# Minibinder design against a nuclear transport factor 2 family protein

The target is a nuclear transport factor 2 family protein from Alphaproteobacteria.

Target sequence: MRFGIAWMGAIFVLCNFTASHAEGARESDPVAVARSFFGAWATSSVDDLMAFMASDALVVSSGGLRLTGDAGLRRAFGGLKGLQNREYEVRPDGDKVAAHGKTWGYVPYVELDVEPGEWDSSIVVKNGRIEYFEWYYTPEFNTRLERACLQKPDYVIAGRRCLDFLAQAKAHTESARHK

Starting binder sequence: LNENGKTPVQQEIEDAFQDMFNELTNIRGEMLAAVKSADISDEEKAAQLEKIRATFKGMFDALLDLQAKFQ

All structures and binding changes described here come from a computer model's assessment of predicted interfaces, and none has been measured.

## The two helices at the target's R75 and G159

The first variant, G29Q+Q67R, outperforms the starting design in silico and becomes the template. On binder helix 1, G29 only grazes the target's V107, whereas Q29 packs against it. On helix 2, Q67 hardly reaches the target's G159, while the longer R67 hydrogen bonds to its backbone. Arginine is a good donor for an exposed backbone carbonyl, which may outweigh the repulsion from the target's nearby R160. Elsewhere, binder Q18 gains packing on target R75, while binder F21 and T25 lose theirs on target V156 and P108, respectively. This comparison alone cannot divide the credit between the mutations.

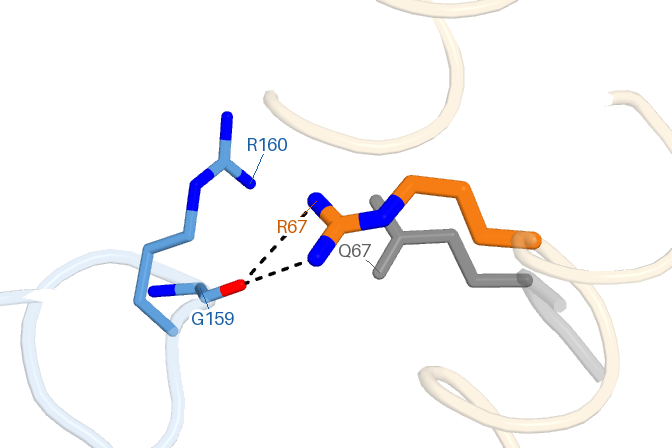
Q67R beside target G159 and R160, with the old side chain in gray, the new one in orange and target residues in blue. Dashes in these pictures mark polar contacts in a single prediction; the text follows the consensus of the predictions, so the two can differ.

With D19E+L32I+D61N, predicted binding is greatly reduced, and the model cannot place the binder with confidence. In the template, D19 forms a salt bridge with target R75, D61 forms one with target R161, and L32 sits at the fringe of target E111. Glutamate keeps the charge at position 19 but extends its reach, while asparagine removes the charge at 61. Disturbing both ion pairs is a plausible cause, though the branched isoleucine, less suited to a helix than leucine, could also contribute.

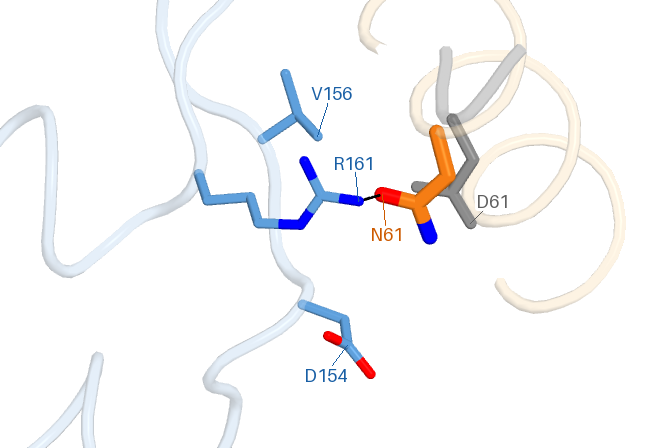
D61N with target D154, V156 and R161.

D15A on its own underperforms the template in silico by a wide margin. The aspartate, on helix 1, packs against target R75 and pairs with its charge, while alanine is neutral and scarcely reaches it. Binder D19 also loses its salt bridge to R75, and binder E3 its packing on target R66. New packing by binder F21 and T25 does not compensate. D15 therefore seems to secure the wider arrangement of acids around R75.

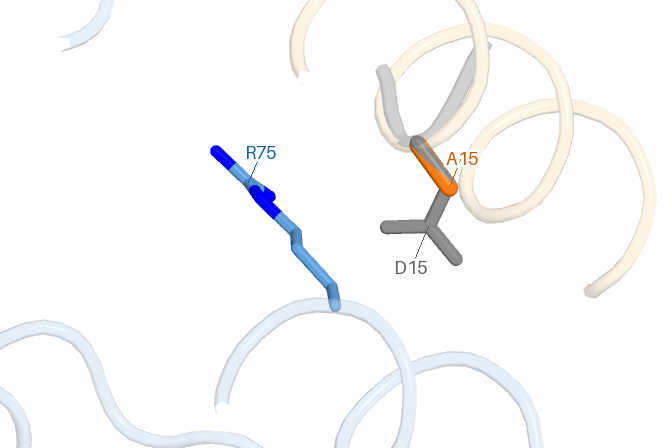
D15A with target R75, the old binder superimposed on the new pose.

Predicted binding is reduced for Q18D+F60Y+D65M. Binder position 18 still packs on target R75, and position 60, on helix 2, still packs on target V156. Position 65 goes from a marginal contact with target R161 to no persistent contact at all. These small differences do not explain the result, although giving up an acid near R161 may play a part.

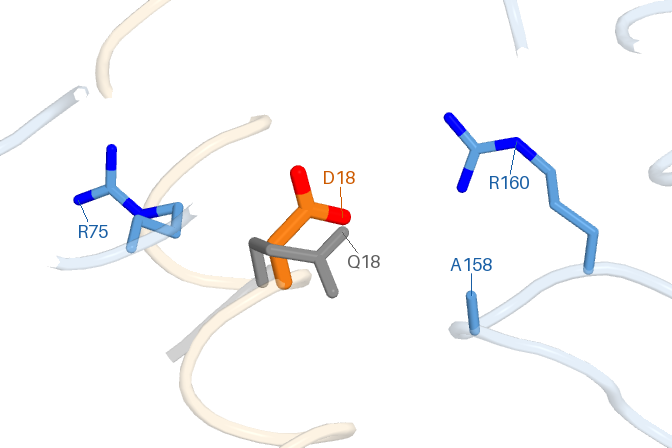
Q18D with target R75, A158 and R160.

## The N-terminal loop and the length of helix 2

E3S+Q29G also underperforms in silico. In the binder's N-terminal loop, E3 packs along R66 on a target strand, and the short, neutral serine keeps only a trace of that contact. Returning position 29 to glycine gives up the packing on target V107 and may loosen the helix. Binder F21 and T25 regain their earlier packing, and binder R28 hydrogen bonds to target Y155, but this is not enough. Either mutation could account for the drop.

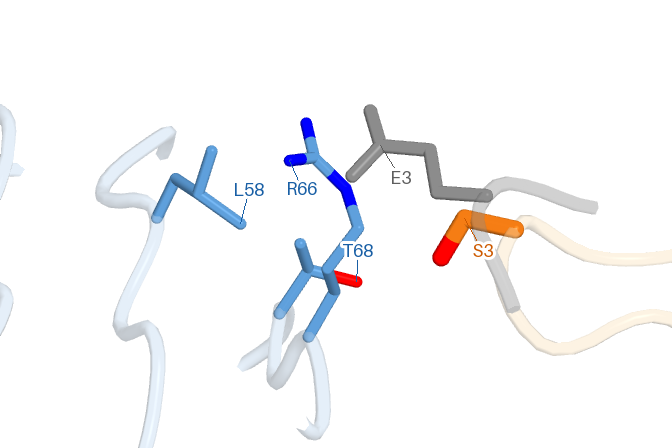
E3S with target L58, R66 and T68.

F21R+L64R+R67K sharply reduces predicted binding and leaves no reliable model of the complex. All three binder positions face one target loop in the template: F21 lies against G159, L64 against R161, and R67 donates its hydrogen bond to the G159 backbone. The variant replaces two hydrophobic side chains with positive ones near the target's R160 and R161, so repulsion and lost packing are likely causes. The effect of lysine at 67 cannot be separated from them.

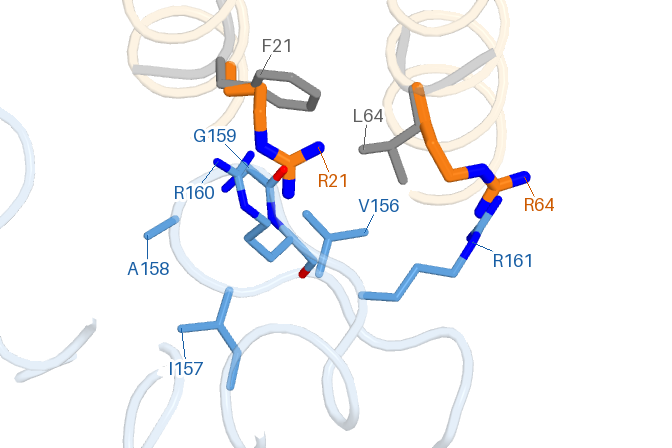
F21R and L64R with the target stretch from V156 to R161, the variant superimposed on the template's pose.

R53K leaves predicted binding essentially unchanged, and the template keeps its arginine. Both side chains are positive, and from this spot on helix 2 both only brush target E111. In this template, little seems to depend on which one is present.

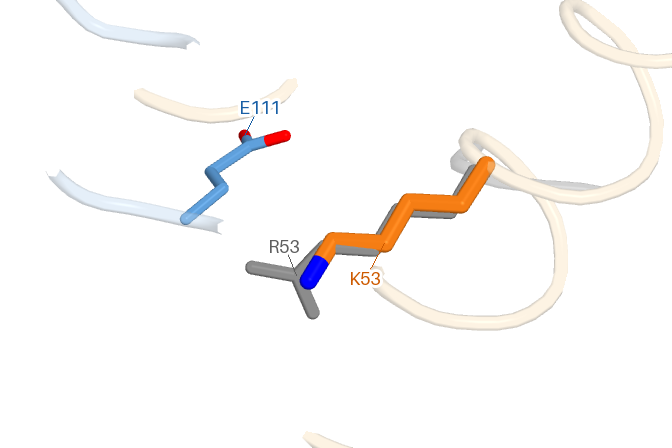
R53K with target E111.

For R67Q, predicted binding falls steeply. Glutamine loses the hydrogen bond to the backbone of target G159 and is left barely within reach of it. Because this reverses just one of the first variant's mutations, it shows that R67 is a major contributor in this template. Its reach and hydrogen bonding appear to be worth more than the cost of sitting near target R160.

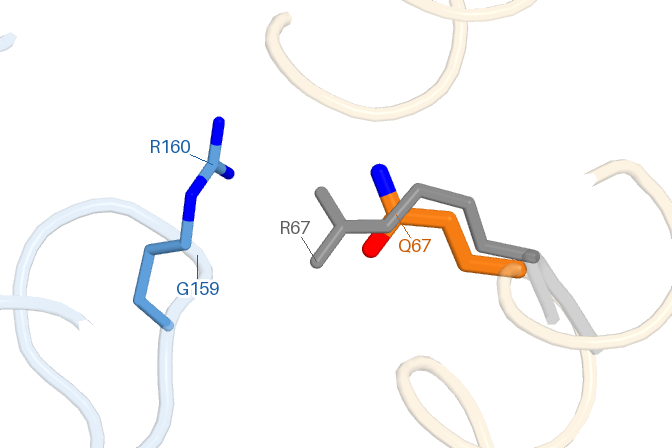
R67Q with target G159 and R160.

## The middle of helix 1 and the backbone of the target's R75

N22R underperforms heavily in silico, and the binder's position becomes uncertain. In the template, N22 hydrogen bonds to the backbone of target R75. Arginine can donate hydrogen bonds too, but it is much longer and brings a positive charge toward another arginine. The site probably needs a compact polar group at just the right distance.

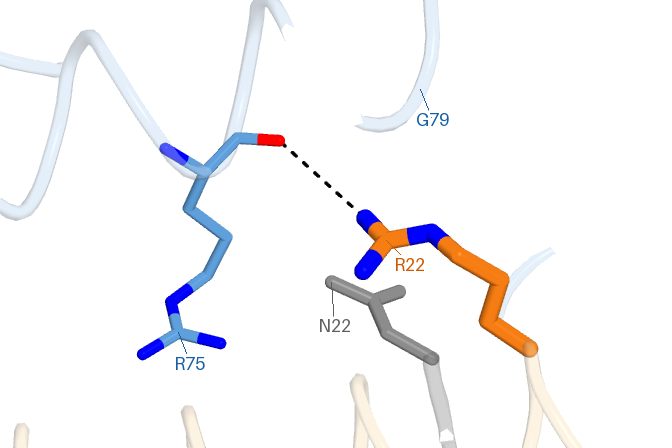
N22R with target R75 and G79.

Predicted binding is much reduced with D15Q+N22L, again without a trustworthy pose. Glutamine cannot form the salt bridge that binder D15 makes with target R75. Leucine is close to asparagine in size, but its side chain cannot hydrogen bond to the R75 backbone. The result fits the earlier single mutations at both positions, without showing which loss matters more.

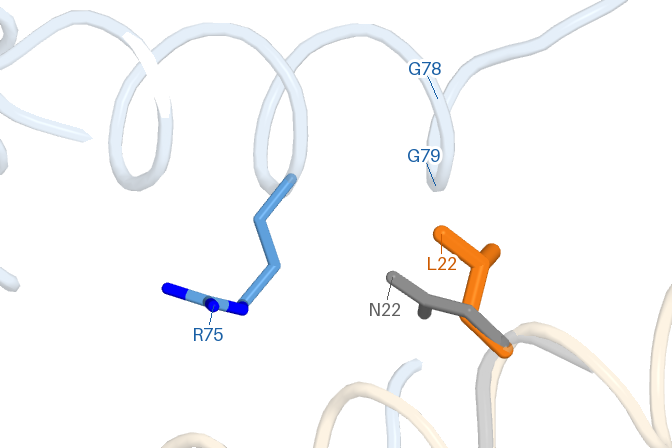
N22L with target R75, G78 and G79, the variant superimposed on the template's pose.

E3Y+N22Y+L64W falls far behind the template in silico, and the model settles on no dependable arrangement. Large aromatic rings replace the binder's E3 against target R66, its N22 at the backbone of target R75, and its L64 against target R161. Such rings can stack on arginine, but here they may crowd surfaces that already fit closely. The loss of N22 could be sufficient by itself.

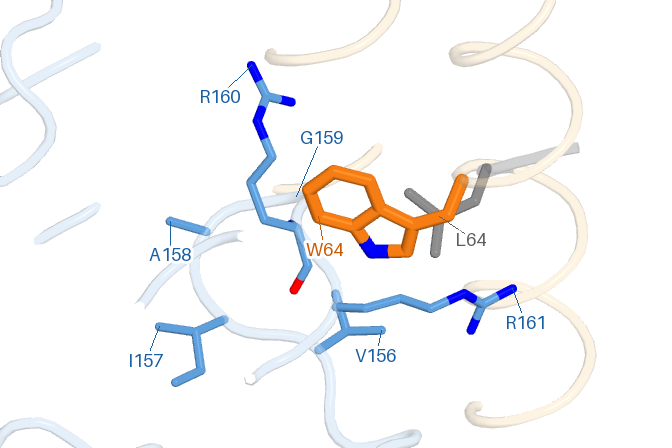
L64W with the target stretch from V156 to R161, the variant superimposed on the template's pose.

## Around the target's K81, V107, E111 and V156

With Q29A+L32M+F60E, predicted binding is improved, and all three mutations enter the template. Binder A29 packs on target K81, where Q29 packed on target V107. The flexible M32 takes over V107, whereas L32 had only a glancing contact with target E111. E60 keeps the packing that F60 made on target V156, so an aromatic ring is not required there, and its charge may suit the nearby target R161.

Helix 1 also appears to sit more closely: binder N22 now packs on target G78 and G79, and binder T25 on G79. Binder R67 no longer lies close to the charge of target R160, while binder N4 loses its contacts with target L65 and R66. The gain belongs to the combination, since none of these mutations is tested alone.

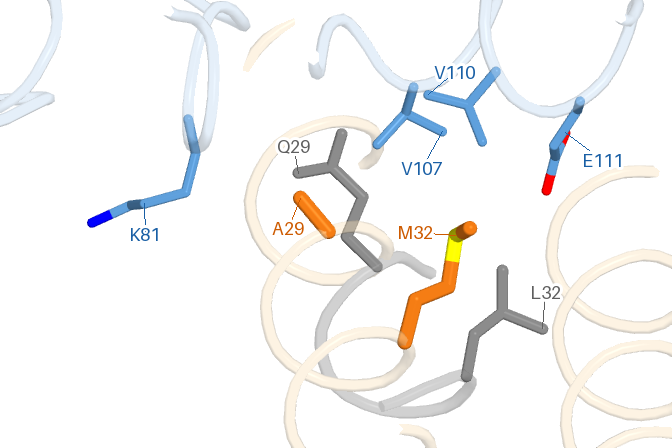
Q29A and L32M with target K81, V107, V110 and E111.

N22A+E60Q+D61Y underperforms the new template by a large margin in silico. Alanine at binder position 22 keeps neither the hydrogen bond to target R75 nor the packing on target G78 and G79. Q60 still packs on target V156. Y61 trades the salt bridge with target R161 for packing on target D154, V156 and R161 and a hydrogen bond to the D154 backbone. The binder shifts, and although its N4 returns to target R66, its T25 and N26 lose contacts with the target loop at G79 and L80. The tyrosine's broader footprint apparently cannot replace the lost polar anchors.

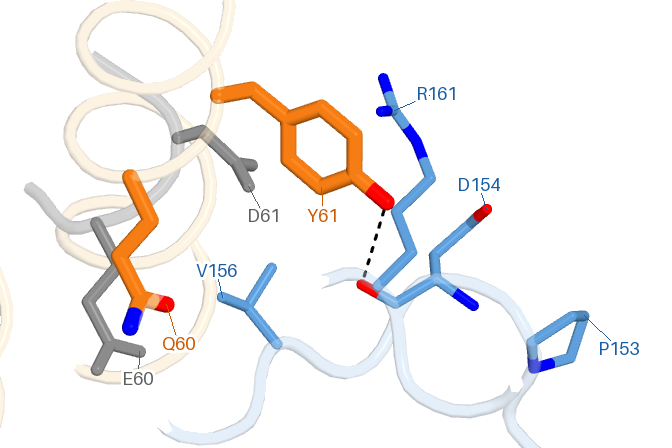
D61Y and E60Q with target P153, D154, V156 and R161.

N26R+R53K+K57Y reduces predicted binding. Binder N26 packs on target G79 and K81 and hydrogen bonds to the backbone of L80 and K81, whereas R26 finds no lasting contact. K53 gives up the packing of R53 on target E111. Y57 loses the packing of K57 on target D154 and only skims target E111 and Y155. The pose moves, and binder N22 loses its hydrogen bond to target R75, despite some recovered contacts at binder N4 and F21. N26R is a reasonable suspect, given the neutral result for R53K earlier, but the template has changed since then.

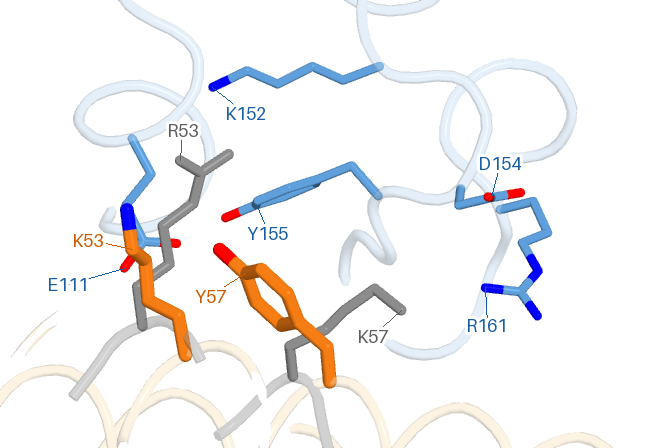
K57Y and R53K with target E111, K152, D154, Y155 and R161.

R28K outperforms the template in silico and is carried forward. On helix 1, R28 packs on target V107 and E111 and forms a salt bridge with E111, while K28 only lightly contacts target V107 and Y155. The benefit therefore seems indirect. Binder R53 takes over the salt bridge with E111 and is no longer near the like charge of target K152. Binder T25 gains packing on target P108, and A29 switches from target K81 to V107, which M32 leaves. The slimmer lysine may give its neighbors room to fit better.

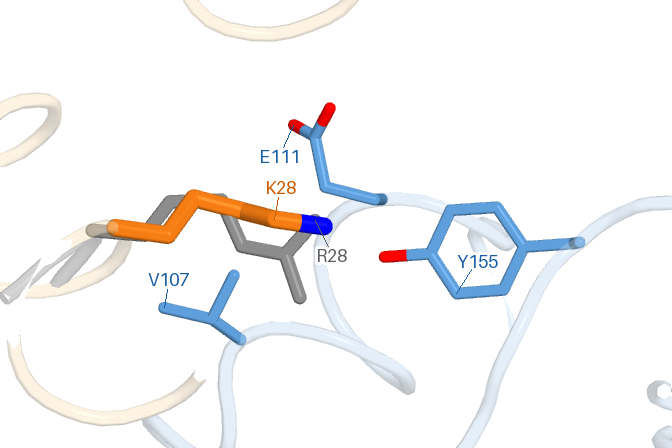
R28K with target V107, E111 and Y155.

## The loop against the target's R66

With E3D, predicted binding is about the same, so E3 stays. In this template the binder's glutamate both packs on target R66 and forms a salt bridge with it. The shorter aspartate loses the packing but keeps the bridge, which suggests that charge matters more than length in this loop.

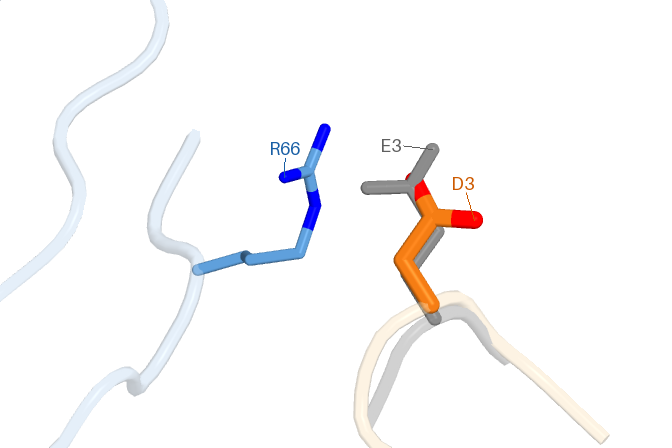
E3D with target R66.

## The resulting complex

The best design is the template carrying R28K. It differs from the start by R28K+G29A+L32M+F60E+Q67R, has a confidently modelled interface, and far outperforms the starting design in silico.

Final binder sequence: LNENGKTPVQQEIEDAFQDMFNELTNIKAEMMAAVKSADISDEEKAAQLEKIRATFKGMEDALLDLRAKFQ

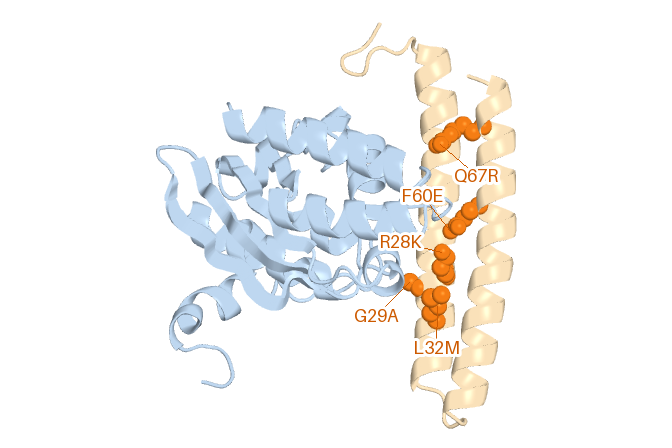
The whole final complex, with the target in pale blue, the binder in pale orange and the side chains that differ from the start as orange spheres.

## What this target wants from a binder

The predictions favor acids facing the target's arginines: binder D15 and D19 at R75, D61 at R161, and either E3 or D3 at R66. They also favor short polar side chains that reach the target's backbone, with binder N22 at R75 and N26 at K81, and a long donor, binder R67, at G159. Single mutations support D15, N22 and R67 most directly. The case for D19, N26 and D61 rests on contacts and combined variants.

Around the target's V107, P108 and E111, the favored binder has T25, a small A29 and a flexible M32, with lysine at 28 and R53 pairing with E111. Along the target loop from V156 to R161, it keeps hydrophobic F21 and L64 and accepts glutamate at 60.

The predictions argue against neutralizing the acids that meet R75 and R161, replacing N22, or shortening R67 to glutamine. Less certainly, they disfavor new positive charges at binder positions 21, 26 and 64, and added aromatic bulk at 57, 61 and 64.